Biochemist: The target is a protein with a MerR-type helix-turn-helix domain, and the binder is an 84-residue minibinder.

Target sequence: MKVNELAKRAGVTAETVRHYAREQLLAPERHPDNGYQLFSDTDLERLHFIQRARKLGFSVAEIREILAHADQGDSPCPLVRDLLASRLPQVRARIAELEALAQRMEHALASWQDMPDGTPDGHSVCRLIESFPDAAPAKETP

Starting binder: GGEDARRLIELMREFVRIAEDMPEAKNHVDDFREIAEEFEAMPEDREVGDDYREDLMIMAQKVVEKVDNPELVRIARQIMEVAA

What does the site look like?

Structural biologist: The target offers E15, R18, H19 and R22 on a helical face, R30, G35, Y36 and Q37 on strands, a loop from P32 to N34, and K2 and N4 near its N-terminus. The binder meets this arginine-rich surface mainly with its second and third helices. All structures and binding changes here are computed, with no measurement to confirm them.

Biochemist: Take R46H. The binder's R46, in a loop, forms a salt bridge with target E15.

Structural biologist: That is predicted to destabilize the complex greatly. The variant has no reliable bound structure, so the cause is uncertain.

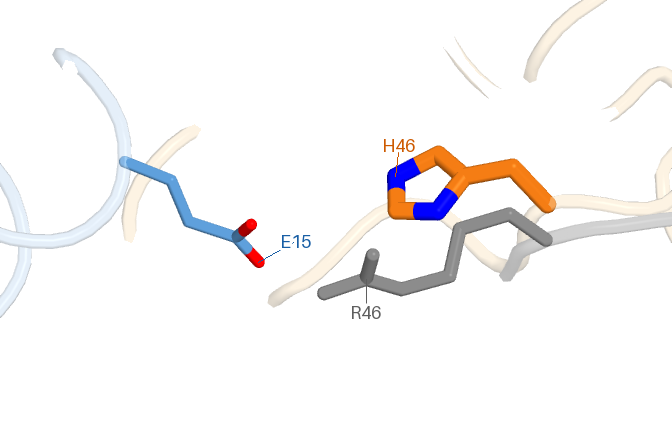
R46H near target E15, with the old side chain gray, the new one orange and target residues blue. Each close-up shows one of several predicted models, with close polar atoms joined by dashes; the text follows the consensus of the predictions, so the two can differ.

Biochemist: What about M59Y, in helix 3, where methionine rests against target Y36?

Structural biologist: It is far less likely to bind, by the model. Again no trustworthy placement emerges to explain why, and the starting design stays.

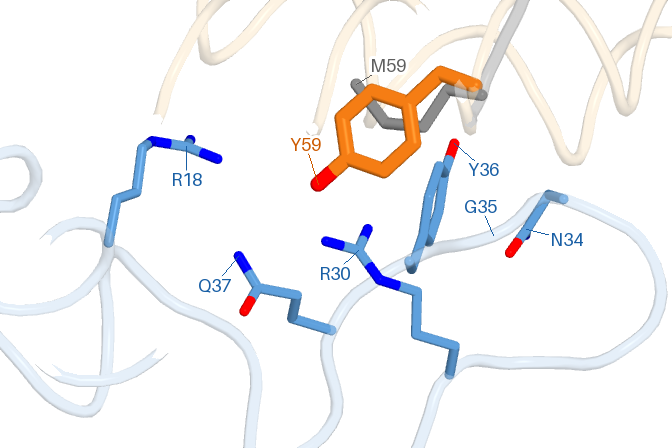
M59Y laid onto the earlier design's pose, with target R18, R30 and N34 through Q37.

Biochemist: Consider A5K/D31G/K62F. A5, in helix 1, has no steady contact. D31, in helix 2, pairs with target K2 and meets Y36 through packing and a backbone hydrogen bond. K62, in helix 3, hydrogen-bonds to the target's P32 backbone and touches D33 and N34.

Structural biologist: This is expected to be a stronger binder and becomes the best design so far. F62 lies along the target from P32 to G35, G31 keeps only the backbone bond, and K5 makes no lasting contact. The ring plausibly covers the loop better, though no swap can be credited alone.

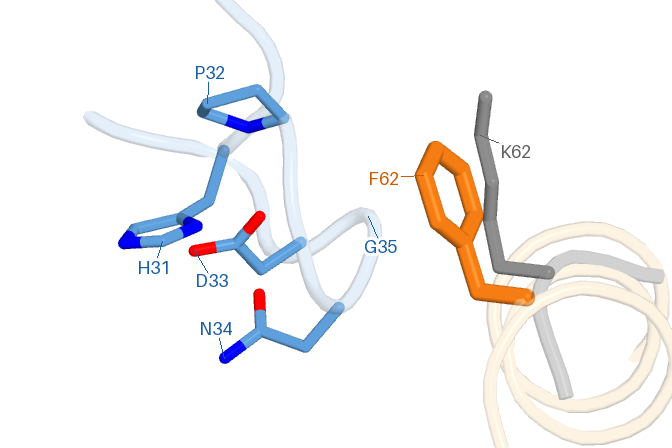
K62F beside target H31 through G35.

Biochemist: On that background, M42A/Y52H/K66F? The binder's Y52 sits against target E15 and R18, while M42 grazes E15 and K66 grazes P32 and D33.

Structural biologist: The set is computed to be very unfavorable, and no dependable complex appears. Losing tyrosine's packing may matter, but the swaps cannot be separated.

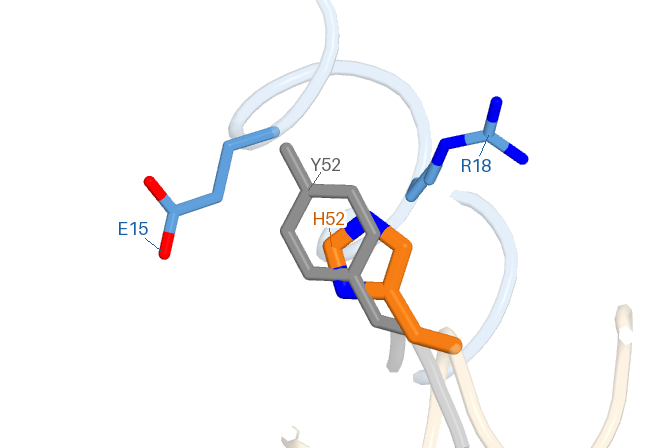
Y52H with target E15 and R18.

Biochemist: And D30E? The binder's D30 has a salt bridge to target K2 and a backbone bond to Y36.

Structural biologist: The prediction is essentially unchanged, so D30 stays. Glutamate keeps the backbone bond without the salt bridge, suggesting that this charge pair contributes little.

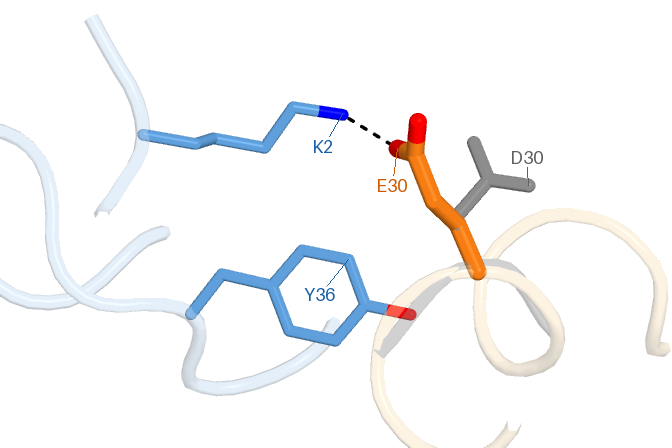
D30E with target K2 and Y36.

Biochemist: How does M59Y fare on the A5K/D31G/K62F background, again replacing the methionine against target Y36?

Structural biologist: Here it is predicted to stabilize the complex, giving a new best design so far. Tyrosine packs against target G35 and Y36 and hydrogen-bonds to R18, while binder D55 regains a bond to Q37. The ring with its polar tip seems to span both patches. Given the earlier result, that benefit apparently depends on the rest of the binder.

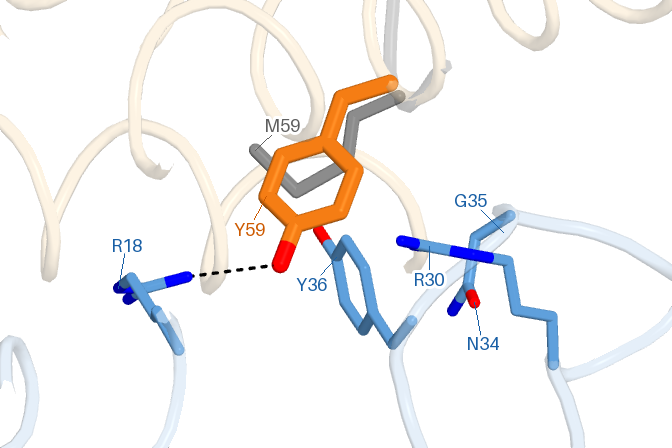
M59Y among target R18, R30 and N34 through Y36.

Biochemist: With Y59 in place, E38K? This helix 2 glutamate pairs with target R18.

Structural biologist: It is far inferior by the score. Lysine only brushes target E15, and binder E34, I35 and D50 lose their packing on N4, R18 and R22, respectively. A positive charge near R18 probably disturbs the wider interface.

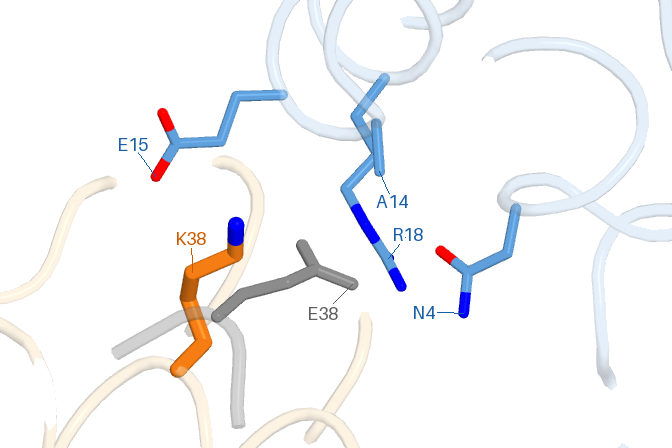
E38K with target N4, A14, E15 and R18.

Biochemist: What of E54N/I58A/Y59Q, all in helix 3? E54 pairs with target R22, I58 touches R30 and G35, and Y59 links R18 to G35 and Y36.

Structural biologist: Expect a much weaker binder. N54 scarcely reaches the target, A58 retains only R30, and Q59 only Y36. Binder D55 also loses its bond to Q37. The smaller side chains probably leave too much surface uncovered.

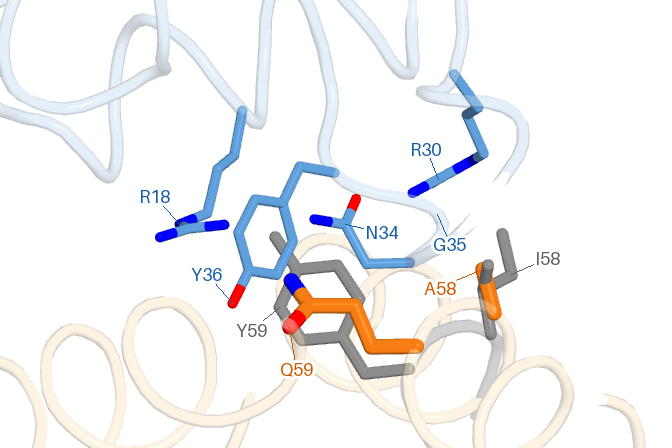
Y59Q and I58A with target R18, R30 and N34 through Y36.

Biochemist: Then N27K/E54M/D55E. The binder's N27 has a backbone bond to target N34, E54 pairs with R22, and D55 bridges R18 and R30 while hydrogen-bonding to Q37.

Structural biologist: The model rates it about equally likely to bind, and it is not adopted. K27 adds a salt bridge to target D33 and a backbone bond to Y36, M54 leans on R22, and E55 keeps only R30. Gains and losses may cancel.

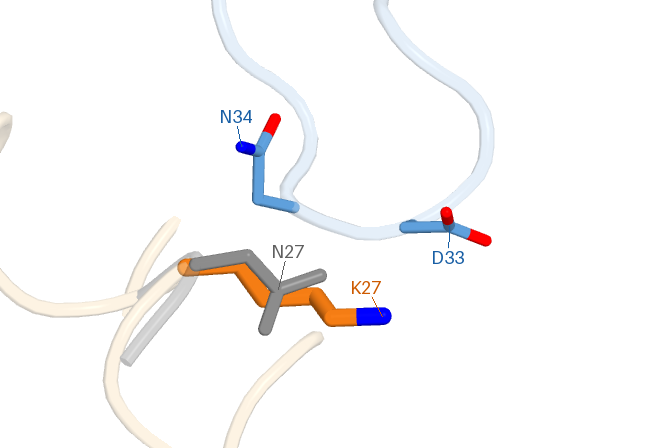
N27K beside target D33 and N34.

Biochemist: What does Y59N do alone, replacing the ring that contacts target R18, G35 and Y36?

Structural biologist: The swap is computed to be unfavorable. Asparagine still touches Y36 but loses G35 and R18. Polarity is apparently insufficient without tyrosine's reach.

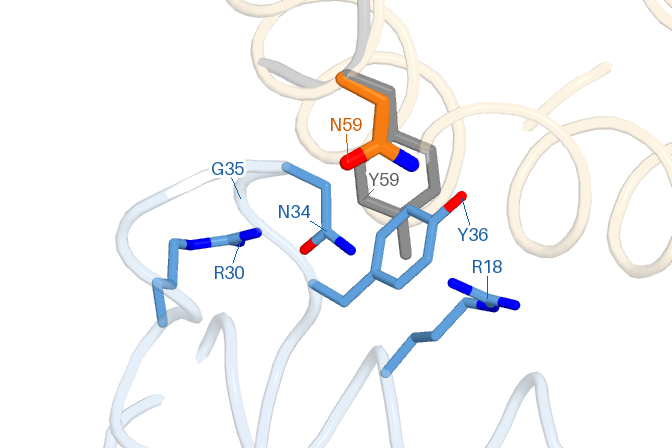
Y59N with target R18, R30 and N34 through Y36.

Biochemist: And R46H on the best design so far, where arginine still pairs with target E15?

Structural biologist: Predicted stability hardly moves, and R46 stays. Histidine makes only glancing contact with E15. The salt bridge looks dispensable here, unlike in the starting design, perhaps because other contacts now hold the binder in place.

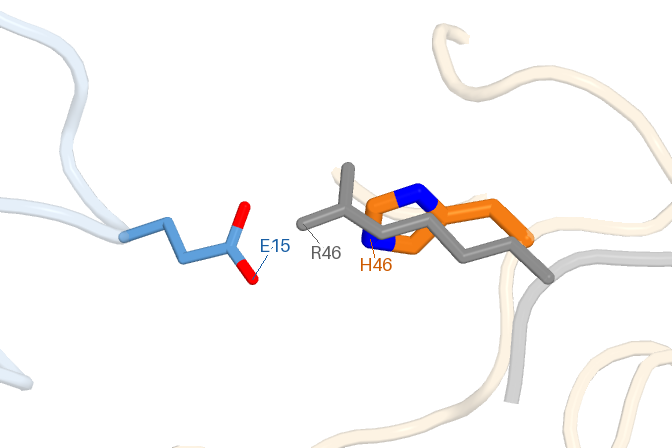
R46H next to target E15.

Biochemist: How about I58Y, where the binder's isoleucine lies against target R30 and G35?

Structural biologist: It is level by the score, so isoleucine remains. Tyrosine touches R30 but not G35, and binder E54 gains a salt bridge to R30. Extra bulk seems tolerated but unrewarded.

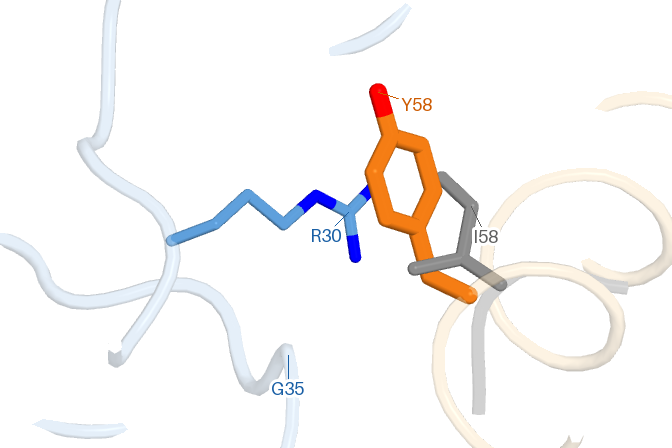
I58Y with target R30 and G35.

Biochemist: Take D55S. That binder aspartate engages target R18, R30 and Q37.

Structural biologist: The model makes it less likely to bind. Serine loses both salt bridges and the hydrogen bond, hardly reaching R18. A carboxylate between these arginines appears valuable, consistent with glutamate being tolerated in the earlier combination.

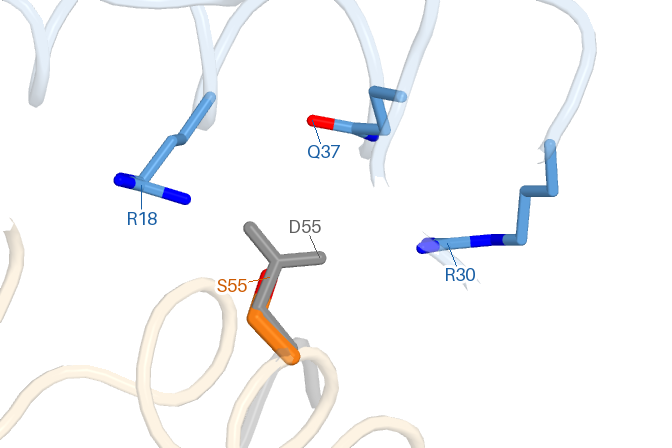
D55S among target R18, R30 and Q37.

Biochemist: What about D50Q? The binder's D50, in helix 3, packs against target R22 and forms a salt bridge with it.

Structural biologist: Binding is expected to be about as strong, and D50 is retained. Glutamine preserves the packing without the charge, perhaps sufficient because binder D51 and E54 also pair with R22.

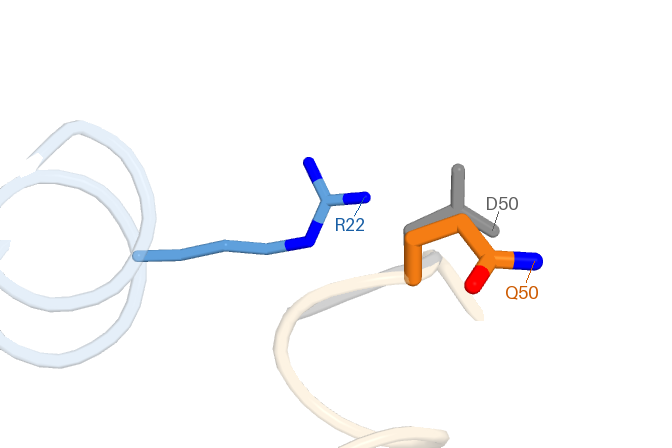
D50Q beside target R22.

Biochemist: Consider D30F/E34I/I58Q. The binder's D30 contacts target K2 and Y36, E34 rests on N4, and I58 on R30 and G35.

Structural biologist: Together they are predicted to destabilize the complex severely. F30 packs against target K2, N4 and Y36, I34 leaves N4 and just skims R18, and Q58 keeps only R30. Removing acids facing a basic surface may hurt, but the culprit is unresolved.

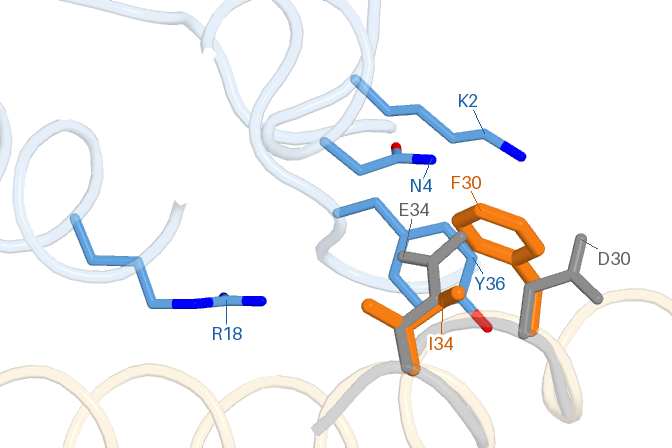
D30F and E34I with target K2, N4, R18 and Y36.

Biochemist: And E38K/R46M/D50N? The original residues pair with target R18, E15 and R22, respectively.

Structural biologist: This variant is computed to be strongly unfavorable. K38 forms a salt bridge with target E15, but M46 and N50 disengage, and binder E34, I35 and D51 lose contacts. The result resembles E38K alone, so the charge reversal is the main suspect.

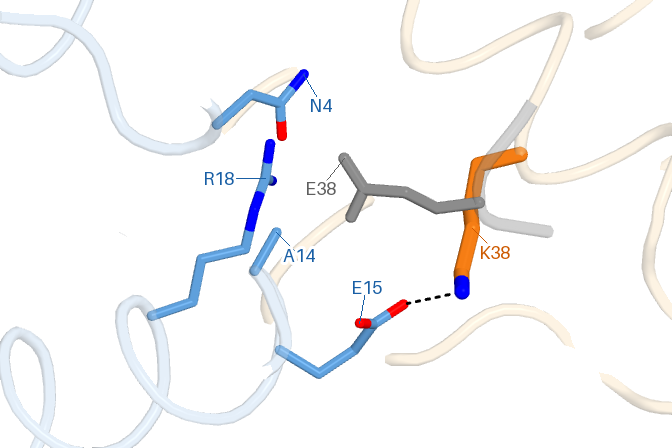
E38K near target N4, A14, E15 and R18.

Biochemist: What happens with H28F/I58Y/F62Q? The binder's H28 touches target N34 and has a backbone bond to Y36, I58 meets R30 and G35, and F62 covers D33 through G35.

Structural biologist: Binding becomes much less likely, by the model. F28 keeps histidine's contacts, but Y58 and Q62 both lose target G35, although binder K66 gains contacts with the loop. Since I58Y alone is neutral, suspicion falls on losing the F62 ring, though H28F or the combination could contribute.

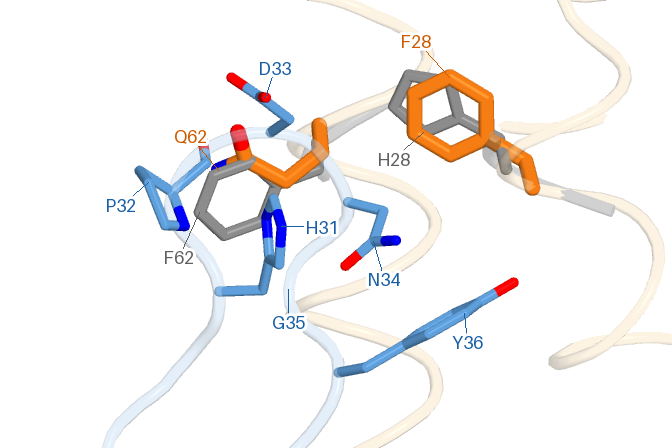
F62Q and H28F with target H31 through Y36.

Biochemist: Then G31L/I35V/F62L. The binder's G31 has a backbone bond to target Y36, I35 packs against R18, and F62 against D33 through G35.

Structural biologist: It is inferior by the score. L31 touches target N34 and Y36, but the backbone bonds from binder positions 28, 30 and 31 to Y36 disappear, as does Y59's packing there. V35 nearly loses R18, and L62 loses G35. Leucine may crowd a close approach that glycine permits, though that effect is not isolated.

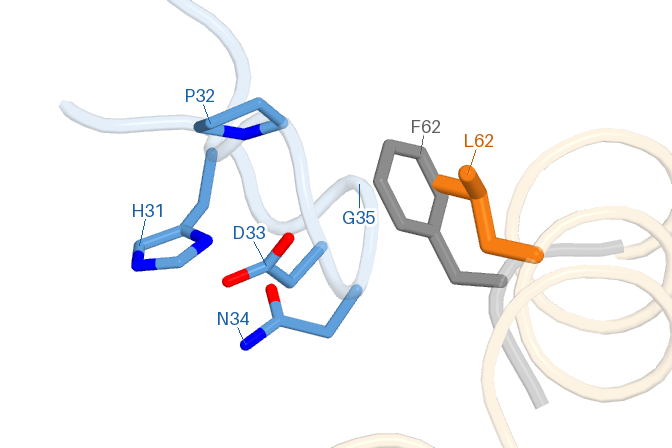
F62L with target H31 through G35.

Biochemist: And D30E/E38D/D51A? The binder's D30 contacts target K2 and Y36, and E38 pairs with R18. D51 packs against R18, H19 and R22, hydrogen-bonding to H19 and pairing with R22.

Structural biologist: This is expected to be a stronger binder, and the swaps are kept. E30 holds both contacts, D38 leaves R18 and only grazes A14, and A51 packs against R18 and R22. Polar contacts are lost, so the contacts do not readily explain the gain. D30E alone was neutral on an earlier background, which tentatively points to the other swaps.

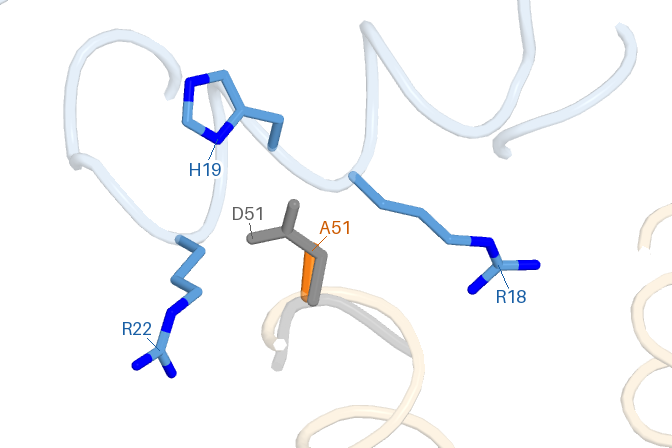
D51A with target R18, H19 and R22.

Biochemist: Which design comes out best overall?

Structural biologist: That last one, carrying A5K/D30E/D31G/E38D/D51A/M59Y/K62F. It is far superior to the start by the score, with a confidently predicted interface.

Final binder: GGEDKRRLIELMREFVRIAEDMPEAKNHVEGFREIAEDFEAMPEDREVGDAYREDLMIYAQFVVEKVDNPELVRIARQIMEVAA

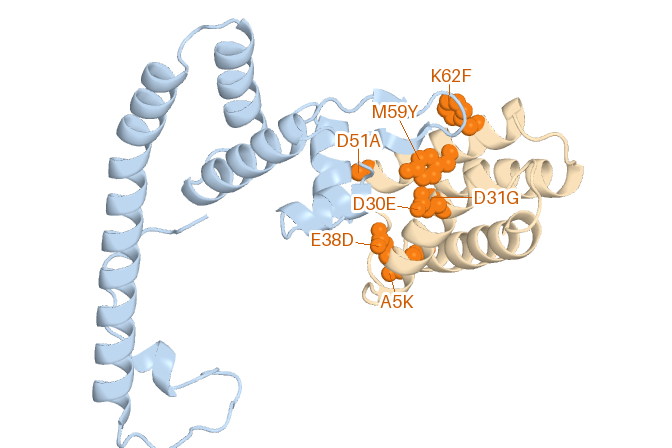
The whole final complex, with the target pale blue, the binder pale orange and side chains that differ from the start as orange spheres.

Biochemist: So what does this target want from a binder?

Structural biologist: The predictions favor a helix 3 that combines charge with aromatic coverage. The clearest preferences are an acid at binder position 55, between target R18 and R30, and tyrosine at 59, reaching from G35 and Y36 to R18, though that tyrosine helps only after the earlier swaps. Evidence from combined swaps also supports phenylalanine at 62 along the target's P32 to G35, Y52 and I35 against R18, and glycine at 31, where helix 2 makes backbone bonds to Y36.

Individual salt bridges from binder positions 30, 46 and 50 seem less important once the interface is established, and alanine is accommodated at 51. The predictions argue against lysine at 38, serine at 55 and small polar replacements at 59. With less certainty, they also discourage bulk at 31 and losing the ring at 62.